The target is a DUF1659 domain-containing protein from Lactobacillus iners.

Target sequence: MKMKTKTVSQKVEYIFINPKYDEGEKVFTFKNLKPDADYASVVNVGKAIAKLHKGDSFKNATLIQSNEIIAE

Starting nanobody, numbered sequentially along the chain: QWQLVESGGGLVQAGGSLRLSCTASGFTVSEGAVGWYRQTAGNEREWVAFIFGFFGTIYADSVKGRFTISRDNAKNTVYLQMNSLKPEDTAVYYCAADDLKTPLFPSDEDYWGQGTPVTVSS

Backbone model:
Amino acid sequence: MKMKTKTVSQKVEYIFINPKYDEGEKVFTFKNLKPDADYASVVNVGKAIAKLHKGDSFKNATLIQSNEIIAE
Amino acid sequence: QWQLVESGGGLVQAGGSLRLSCTASGFTVSEGAVGWYRQTAGNEREWVAFIFGFFGTIYADSVKGRFTISRDNAKNTVYLQMNSLKPEDTAVYYCAADDLKTPLFPSDEDYWGQGTPVTVSS
Repeated sequence: MKMKTKTVSQKVEYIFINPKYDEGEKVFTFKNLKPDADYASVVNVGKAIAKLHKGDSFKNATLIQSNEIIAE
Repeated sequence: QWQLVESGGGLVQAGGSLRLSCTASGFTVSEGAVGWYRQTAGNEREWVAFIFGFFGTIYADSVKGRFTISRDNAKNTVYLQMNSLKPEDTAVYYCAADDLKTPLFPSDEDYWGQGTPVTVSS
């Protein structure tokens, strides 16, 4: 029996740095991200969000996938 | 060249609703970031709401729960549904876009429409 996985959803968590935030950081999440988003677009969206919020710096993005495990 | 055309502005009484439209040509709204700024006389433009390709939406705190941004990919159009309008929402509303392929957003190189004035009377 072989097991396979199927990505059923994806989200991205962005971390922004600003001294005004508690612990100096804020997390922002986009849920239900389609799996075909390329990494450059992920980063550019994060940078765009940081520019919308004065004083924020983009730290990183974390892609989180939910995978279904299927027995064949 | 990208082109953005705003419409839907006008005069409305406080508590009322308006829907703004932004139709794009030269790029596909589902592949970029499209959203709205507004500007009152003597002030800088402030961002209101953005939709980021298939990623999702973001709202300024002053409009959360009252404004909704949405997209019609077949018409290549982004909408801003403005509910529970207040006199403080009176501004010229500008559509803006970023193709998300370069790291320039929202910047001096953003494309802007001509703006659509919205007046909310008390």

All structures and changes in binding described here were predicted by computer, and none was measured in the lab.

## Mutant 1: Thr102Val

Thr102, in the binder's CDR3, lay just within reach of the target's Asn44. With valine in its place, predicted affinity fell, and the starting nanobody remained the working design. The mutant could not be placed reliably on the target. Valine has nearly the shape of threonine but lacks its hydroxyl, so a small polar side chain may suit this spot.

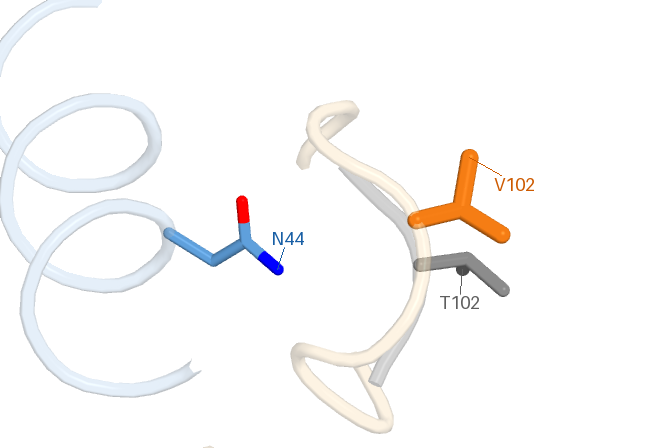
Thr102Val is shown near the target's Asn44, with the old side chain in gray, the new one in orange and the target residue in blue. The close-ups each come from a single predicted structure, whose polar contacts are dashed; the discussion ignores those that don't recur across predictions.

## Mutant 2: Phe52Trp

Phe52 in CDR2 rested against the target's Phe30, Val45 and Ile49, a hydrophobic patch spanning a strand and a helix. Enlarging it to tryptophan was computed to be unfavorable, and the edit was dropped. No dependable binding pose emerged. Tryptophan is also aromatic, so its bulk was the likelier problem.

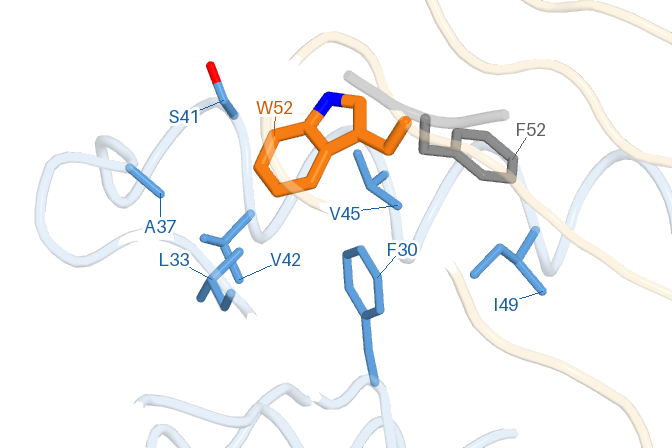
Phe52Trp is shown with the target's Phe30, Val45, Ile49 and neighboring residues.

## Mutant 3: Phe52Lys

Lysine replaced the same binder ring, which lay against the target's Phe30, Val45 and Ile49. Predicted affinity fell sharply, so phenylalanine stayed. The mutant's placement was uncertain, but burying a charge among nonpolar side chains is generally costly, and a flexible chain would probably replace little of the ring's packing.

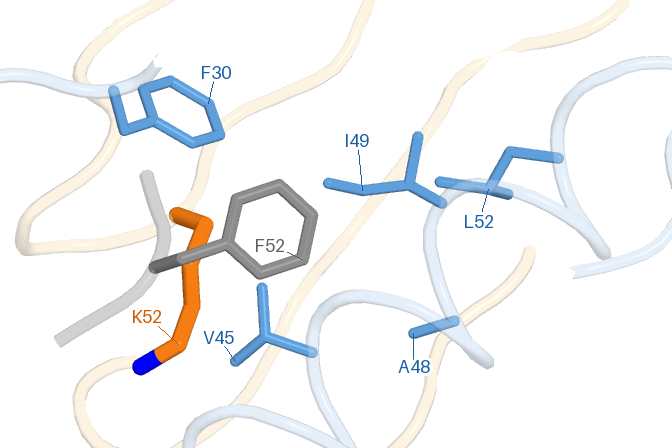
Phe52Lys is shown among the target's Phe30, Val45, Ala48, Ile49 and Leu52.

## Mutant 4: Phe54Ser

Phe54 in CDR2 only grazed the target's Leu33 and Lys34. Changing it to serine was predicted to be advantageous, and Phe54Ser entered the working design.

Ser54 made no lasting contact with the target. The binder's Phe52, Phe55 and Pro106 also lost their packing against the target's Phe30, Ala37 and Lys51, respectively, so the contacts do not explain the gain. Perhaps a small polar residue suited a position where a large ring found little to cover.

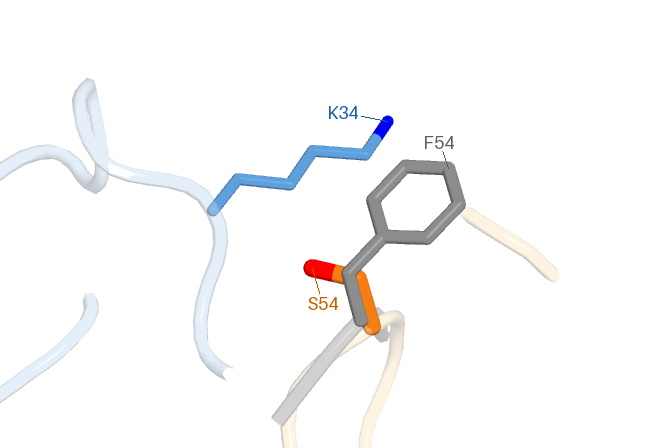
Phe54Ser is shown beside the target's Lys34.

## Mutant 5: Phe52Val

In the updated working design, the binder's Phe52 touched Val45, Ala48, Ile49 and Leu52 along the target helix. Valine here was expected to reduce affinity greatly and was not kept. The complex could not be modelled with confidence. Hydrophobic character alone seemed insufficient, probably because valine is too short to span the patch.

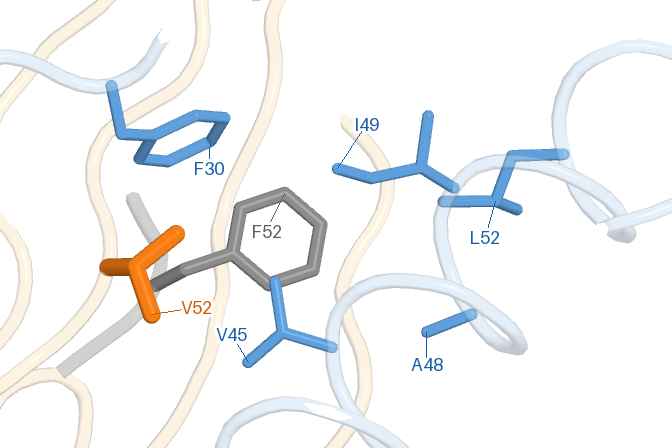
Phe52Val is shown facing the target's Phe30, Val45, Ala48, Ile49 and Leu52.

## Mutant 6: Leu100Phe and Pro103His

Both edits lay in CDR3. Leu100 packed against the target's Val45 and made a backbone hydrogen bond to its Asn44, while Pro103 had no regular partner. The pair was predicted to be tolerated, without a gain, and neither edit was carried forward.

Phe100 lay against Asn44 and Val45 but lacked the hydrogen bond, and His103 found no stable contact. The binder's Phe52 regained the target's Phe30, and its Phe55 reached the target's Val12. Added packing may have offset the lost bond.

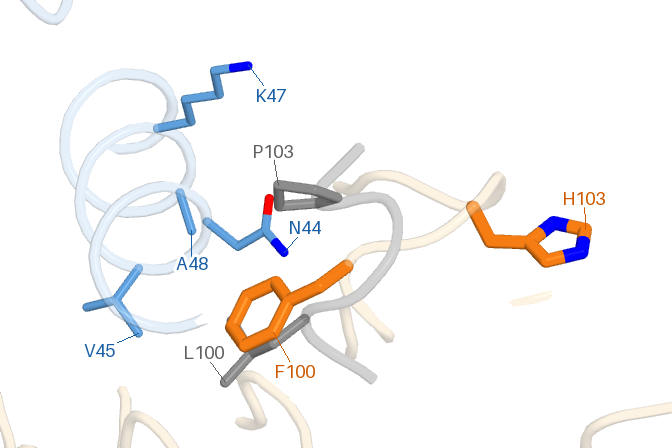
Leu100Phe and Pro103His are shown with the target's Asn44, Val45, Lys47 and Ala48.

## Mutant 7: Gly56Ile

Gly56 in CDR2 brushed the target's Phe30. When it became isoleucine, predicted affinity decreased steeply, and glycine was retained. No trustworthy pose was obtained. A branched side chain might crowd the neighboring aromatic contacts, or the loop might need a backbone shape that glycine adopts most easily.

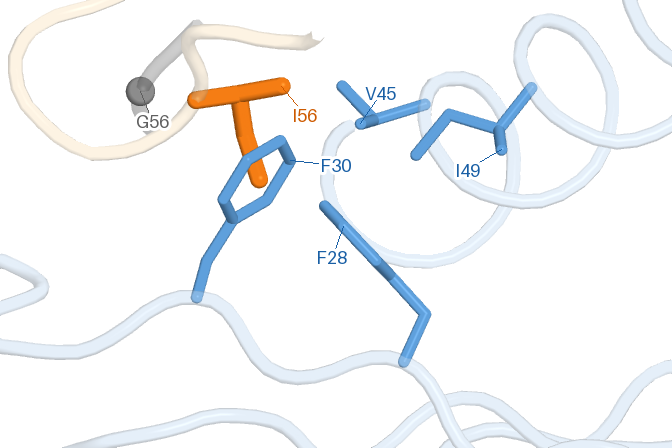
Gly56Ile is laid onto the earlier design's pose, near the target's Phe28, Phe30, Val45 and Ile49.

## Mutant 8: Asp110Phe

Phenylalanine replaced Asp110, a CDR3 residue with no consistent target contact. Predicted affinity rose, and the edit joined Phe54Ser in the working design.

Phe110 settled against the target's Lys51 and Leu52. The binder's framework Tyr37 now also met Leu52, while its Phe52 and Ile58 gained the target's Phe30 and Ile49, respectively. The new ring probably extended the hydrophobic interface by covering the leucine and the nonpolar stem of the lysine.

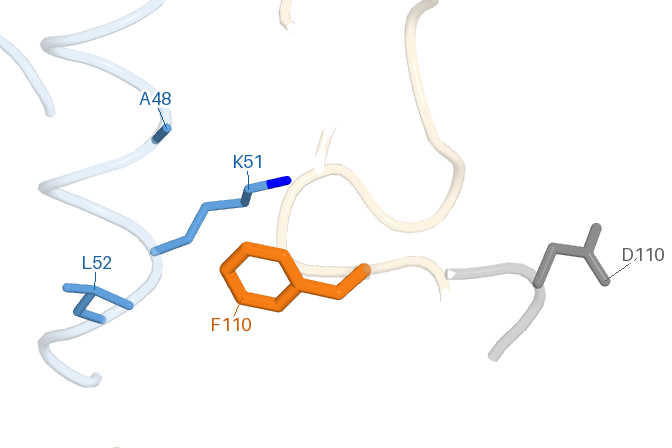
Asp110Phe is shown by the target's Ala48, Lys51 and Leu52, with the old binder laid onto the new pose.

## Mutant 9: Phe52His

The binder's Phe52 now contacted the target's Phe30, Val45, Ala48, Ile49 and Leu52. Histidine in its place was predicted to be severely damaging and was rejected. Its contacts could not be assigned reliably. Histidine keeps a flat ring but is smaller and more polar. Taken with the tryptophan, lysine and valine results, this suggested that the patch selects for both size and hydrophobicity.

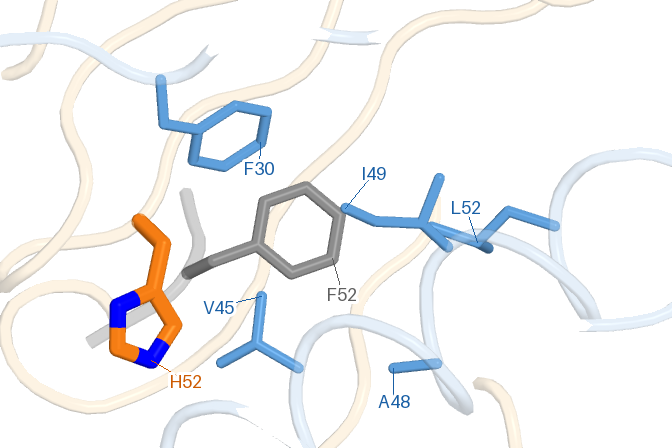
Phe52His is shown against the target's Phe30, Val45, Ala48, Ile49 and Leu52.

## Mutant 10: Ser107Gly

Ser107 in CDR3 made only glancing contact with the target's Lys51. Trimming it to glycine left predicted affinity about level, and the working design kept serine. Gly107 had no persistent target contact, and the serine side chain had apparently contributed little.

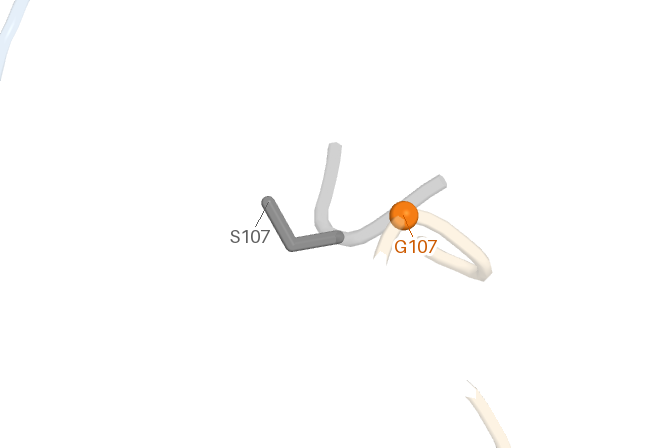
Ser107Gly is shown with no target residue close enough to be drawn.

## Mutant 11: Gly32Asn and Asp98Leu

Gly32 in CDR1 had no stable partner on the target, whereas Asp98 in CDR3 formed a salt bridge with the target's Lys51. Together, asparagine and leucine at these respective positions were computed to be favorable, and both entered the working design.

Asn32 did not engage the target, but Leu98 packed against its Ala48 and Lys51. The binder's Thr102 and Leu104 gained backbone hydrogen bonds to the target's Asn44, and Leu104 also met the target's Lys47. The binder's Glu109 lost its backbone bond to Lys51. Closer seating of CDR3 along the helix may have outweighed the lost polar contacts, although neither edit was tested alone.

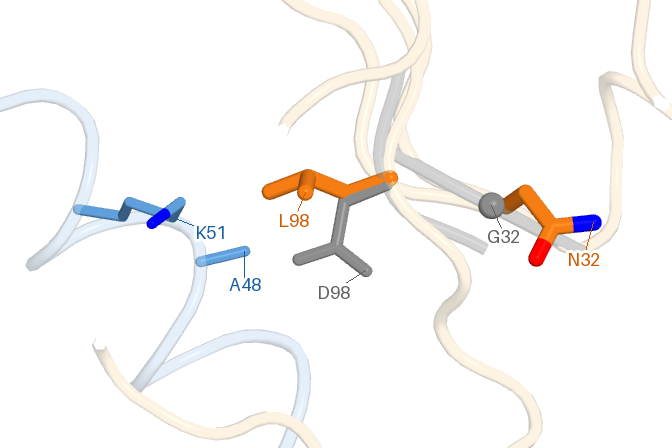
Asp98Leu and Gly32Asn are shown with the target's Ala48 and Lys51.

## Mutant 12: Pro106Asp

Pro106 in CDR3 held the target's Lys51 through a backbone hydrogen bond. Aspartate was computed to be roughly neutral here and was not adopted. Asp106 kept that bond, and the binder's Leu104 added a backbone bond to the target's Lys47. No salt bridge to Lys51 appeared, which suggested that this position worked mainly through its backbone.

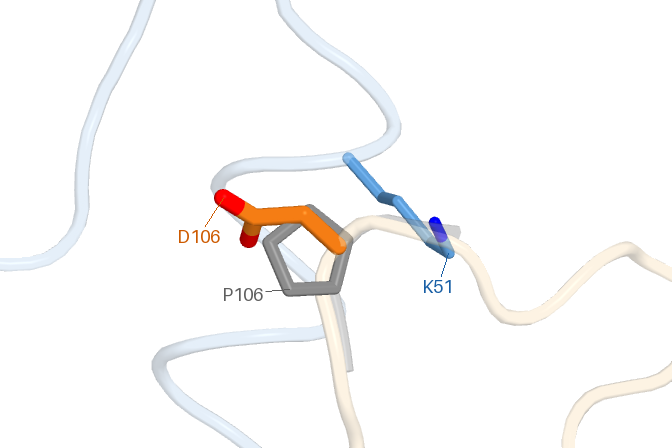
Pro106Asp is shown next to the target's Lys51.

## Mutant 13: Ile58Met

Ile58 in CDR2 lay against the target's Phe28, Phe30 and Ile49. With methionine there, predicted affinity hardly moved, so isoleucine stayed. Met58 touched the same residues, and the binder's Leu104 gained a backbone hydrogen bond to the target's Lys47. Either medium-sized nonpolar side chain seemed able to cover this surface.

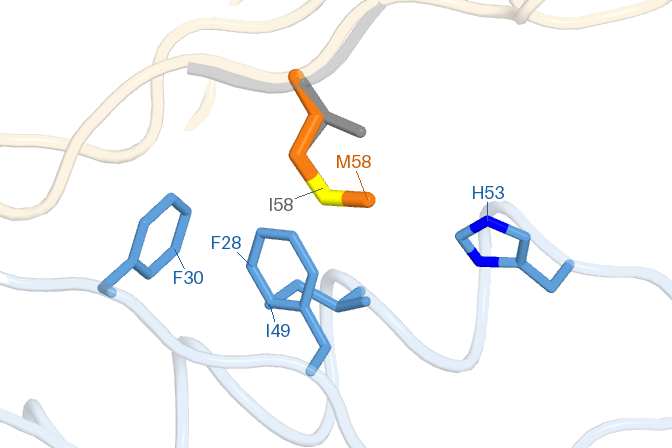
Ile58Met is shown with the target's Phe28, Phe30, Ile49 and His53.

## Mutant 14: Leu100Lys and Thr102Arg

These edits put two positive charges into CDR3. Leu100 and Thr102 each made a backbone hydrogen bond to the target's Asn44, and Leu100 also packed against that residue and the adjacent Val45. Predicted affinity decreased, and the pair was discarded.

Both backbone bonds survived. Lys100 still touched Val45 but no longer packed against Asn44, which the binder's Leu104 now did. The charges may have been poorly suited to a helix bearing Val45, Lys47 and Lys51, but the loss cannot be assigned to either edit.

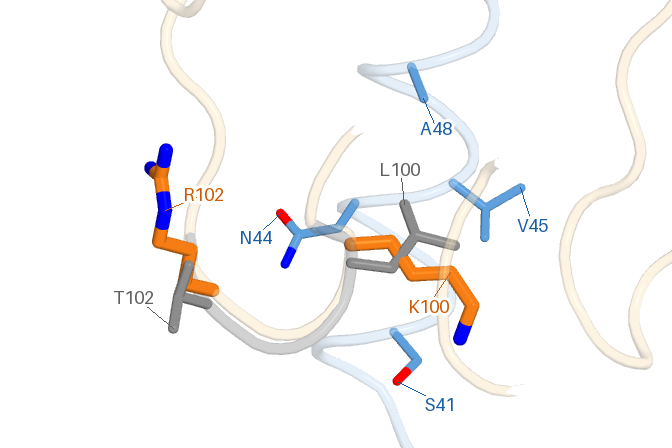
Leu100Lys and Thr102Arg are shown along the target's Ser41, Asn44, Val45 and Ala48.

## Mutant 15: Gly56Asn and Asp108Asn

Asparagine replaced both Gly56 in CDR2, which skimmed the target's Phe30, and Asp108 in CDR3, which made a backbone hydrogen bond to the target's Lys51. The combination was computed to be strongly unfavorable and was set aside. No reliable complex was available to inspect. The result echoed Gly56Ile and fitted a need for glycine, though removing the charge at position 108 could also have mattered.

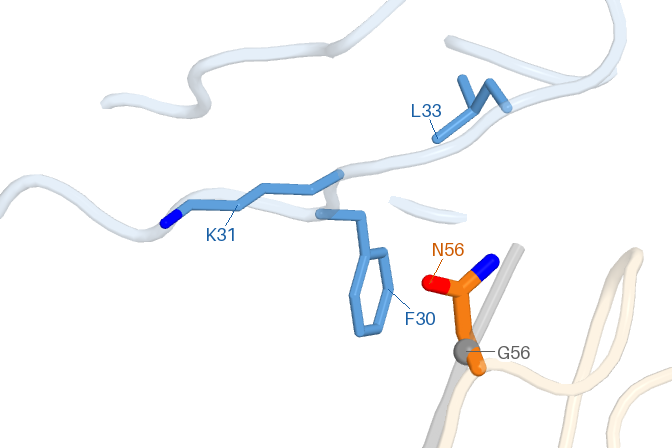
Gly56Asn is laid onto the earlier design's pose, beside the target's Phe30, Lys31 and Leu33.

## Mutant 16: Gly56Met and Pro103Asn

The binder's Gly56 and Pro103 made only marginal contact with the target's Phe30 and Asn44, respectively. Changing them to methionine and asparagine was expected to reduce affinity substantially, and the working design stood.

Met56 reached the target's Phe30, Val45 and Ile49, and Asn103 hydrogen-bonded to its Lys47. The binder's Phe55 gained the target's Ala37, but both it and the binder's Phe52 lost Phe30. Methionine may have displaced more useful aromatic packing, though its effect was not isolated. New contacts can come at the expense of existing ones.

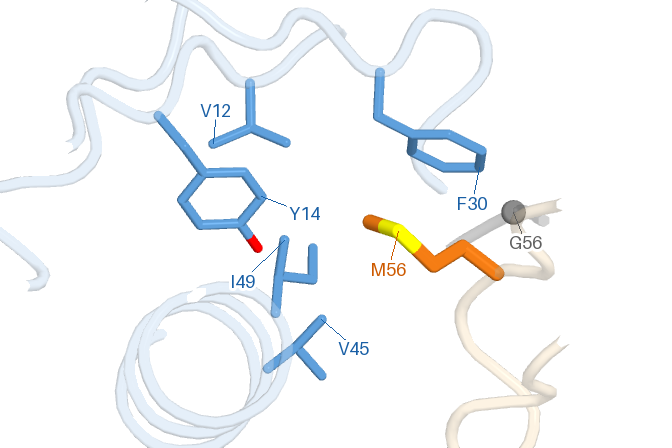
Gly56Met is shown among the target's Val12, Tyr14, Phe30, Val45 and Ile49.

## Mutant 17: Phe55Lys

Phe55 in CDR2 nestled among the target's Phe30, Leu33, Ser41, Val42 and Val45. Lysine there was predicted to be highly damaging and was not retained. The mutant had no convincing pose. As at binder position 52, the likely cost was trading a well-packed ring for a charge in mostly nonpolar surroundings.

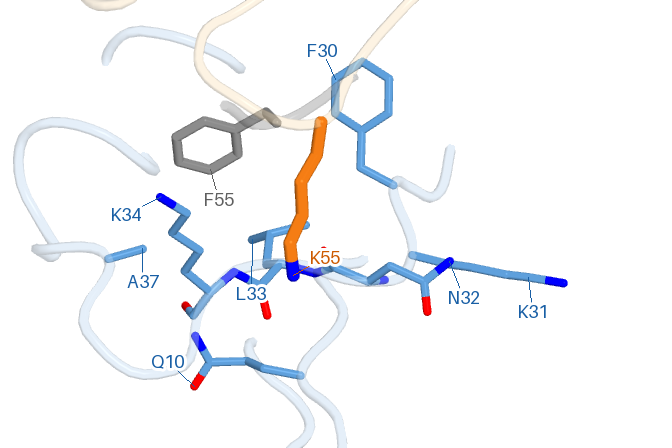
Phe55Lys is laid onto the earlier design's pose, with target residues including Phe30, Leu33 and Ala37.

## The final design and what the target wants

The best design was mutant 11, which carried Gly32Asn, Phe54Ser, Asp98Leu and Asp110Phe. Its predicted affinity was far above that of the starting nanobody, and its interface was modelled with moderate confidence.

Final sequence: QWQLVESGGGLVQAGGSLRLSCTASGFTVSENAVGWYRQTAGNEREWVAFIFGSFGTIYADSVKGRFTISRDNAKNTVYLQMNSLKPEDTAVYYCAALDLKTPLFPSDEFYWGQGTPVTVSS

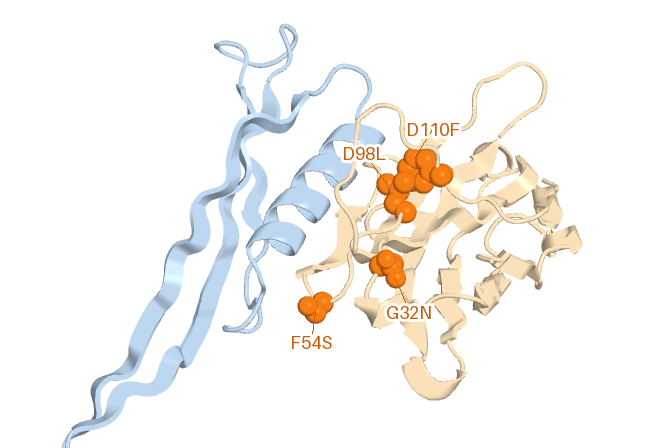
The whole final complex is shown with the target in pale blue, the binder in pale orange and the side chains that differ from the start as orange spheres.

The predictions favor a binder that covers the target's hydrophobic surface from Phe28 and Phe30 across to Val45, Ala48, Ile49 and Leu52. In CDR2, that means phenylalanine at 52 and 55, isoleucine or methionine at 58, glycine at 56, and serine over phenylalanine at 54. The binder's Tyr37, Trp47 and Phe50 also gathered around the target's Leu52, though they were never varied.

In CDR3, the predictions favor phenylalanine at 110, leucine at 98 (tested only alongside Asn32), and a nonpolar residue at 100. Backbone hydrogen bonds tied binder positions 100, 102 and 104 to the target's Asn44, and positions 106 and 108 to its Lys51. The side chains at binder positions 106 and 107 appeared to matter little.

The binder changes that the predictions argue against are lysine at 52 or 55, a larger, smaller or more polar substitute for Phe52, a side chain at 56, valine at 102, and paired positive charges at 100 and 102.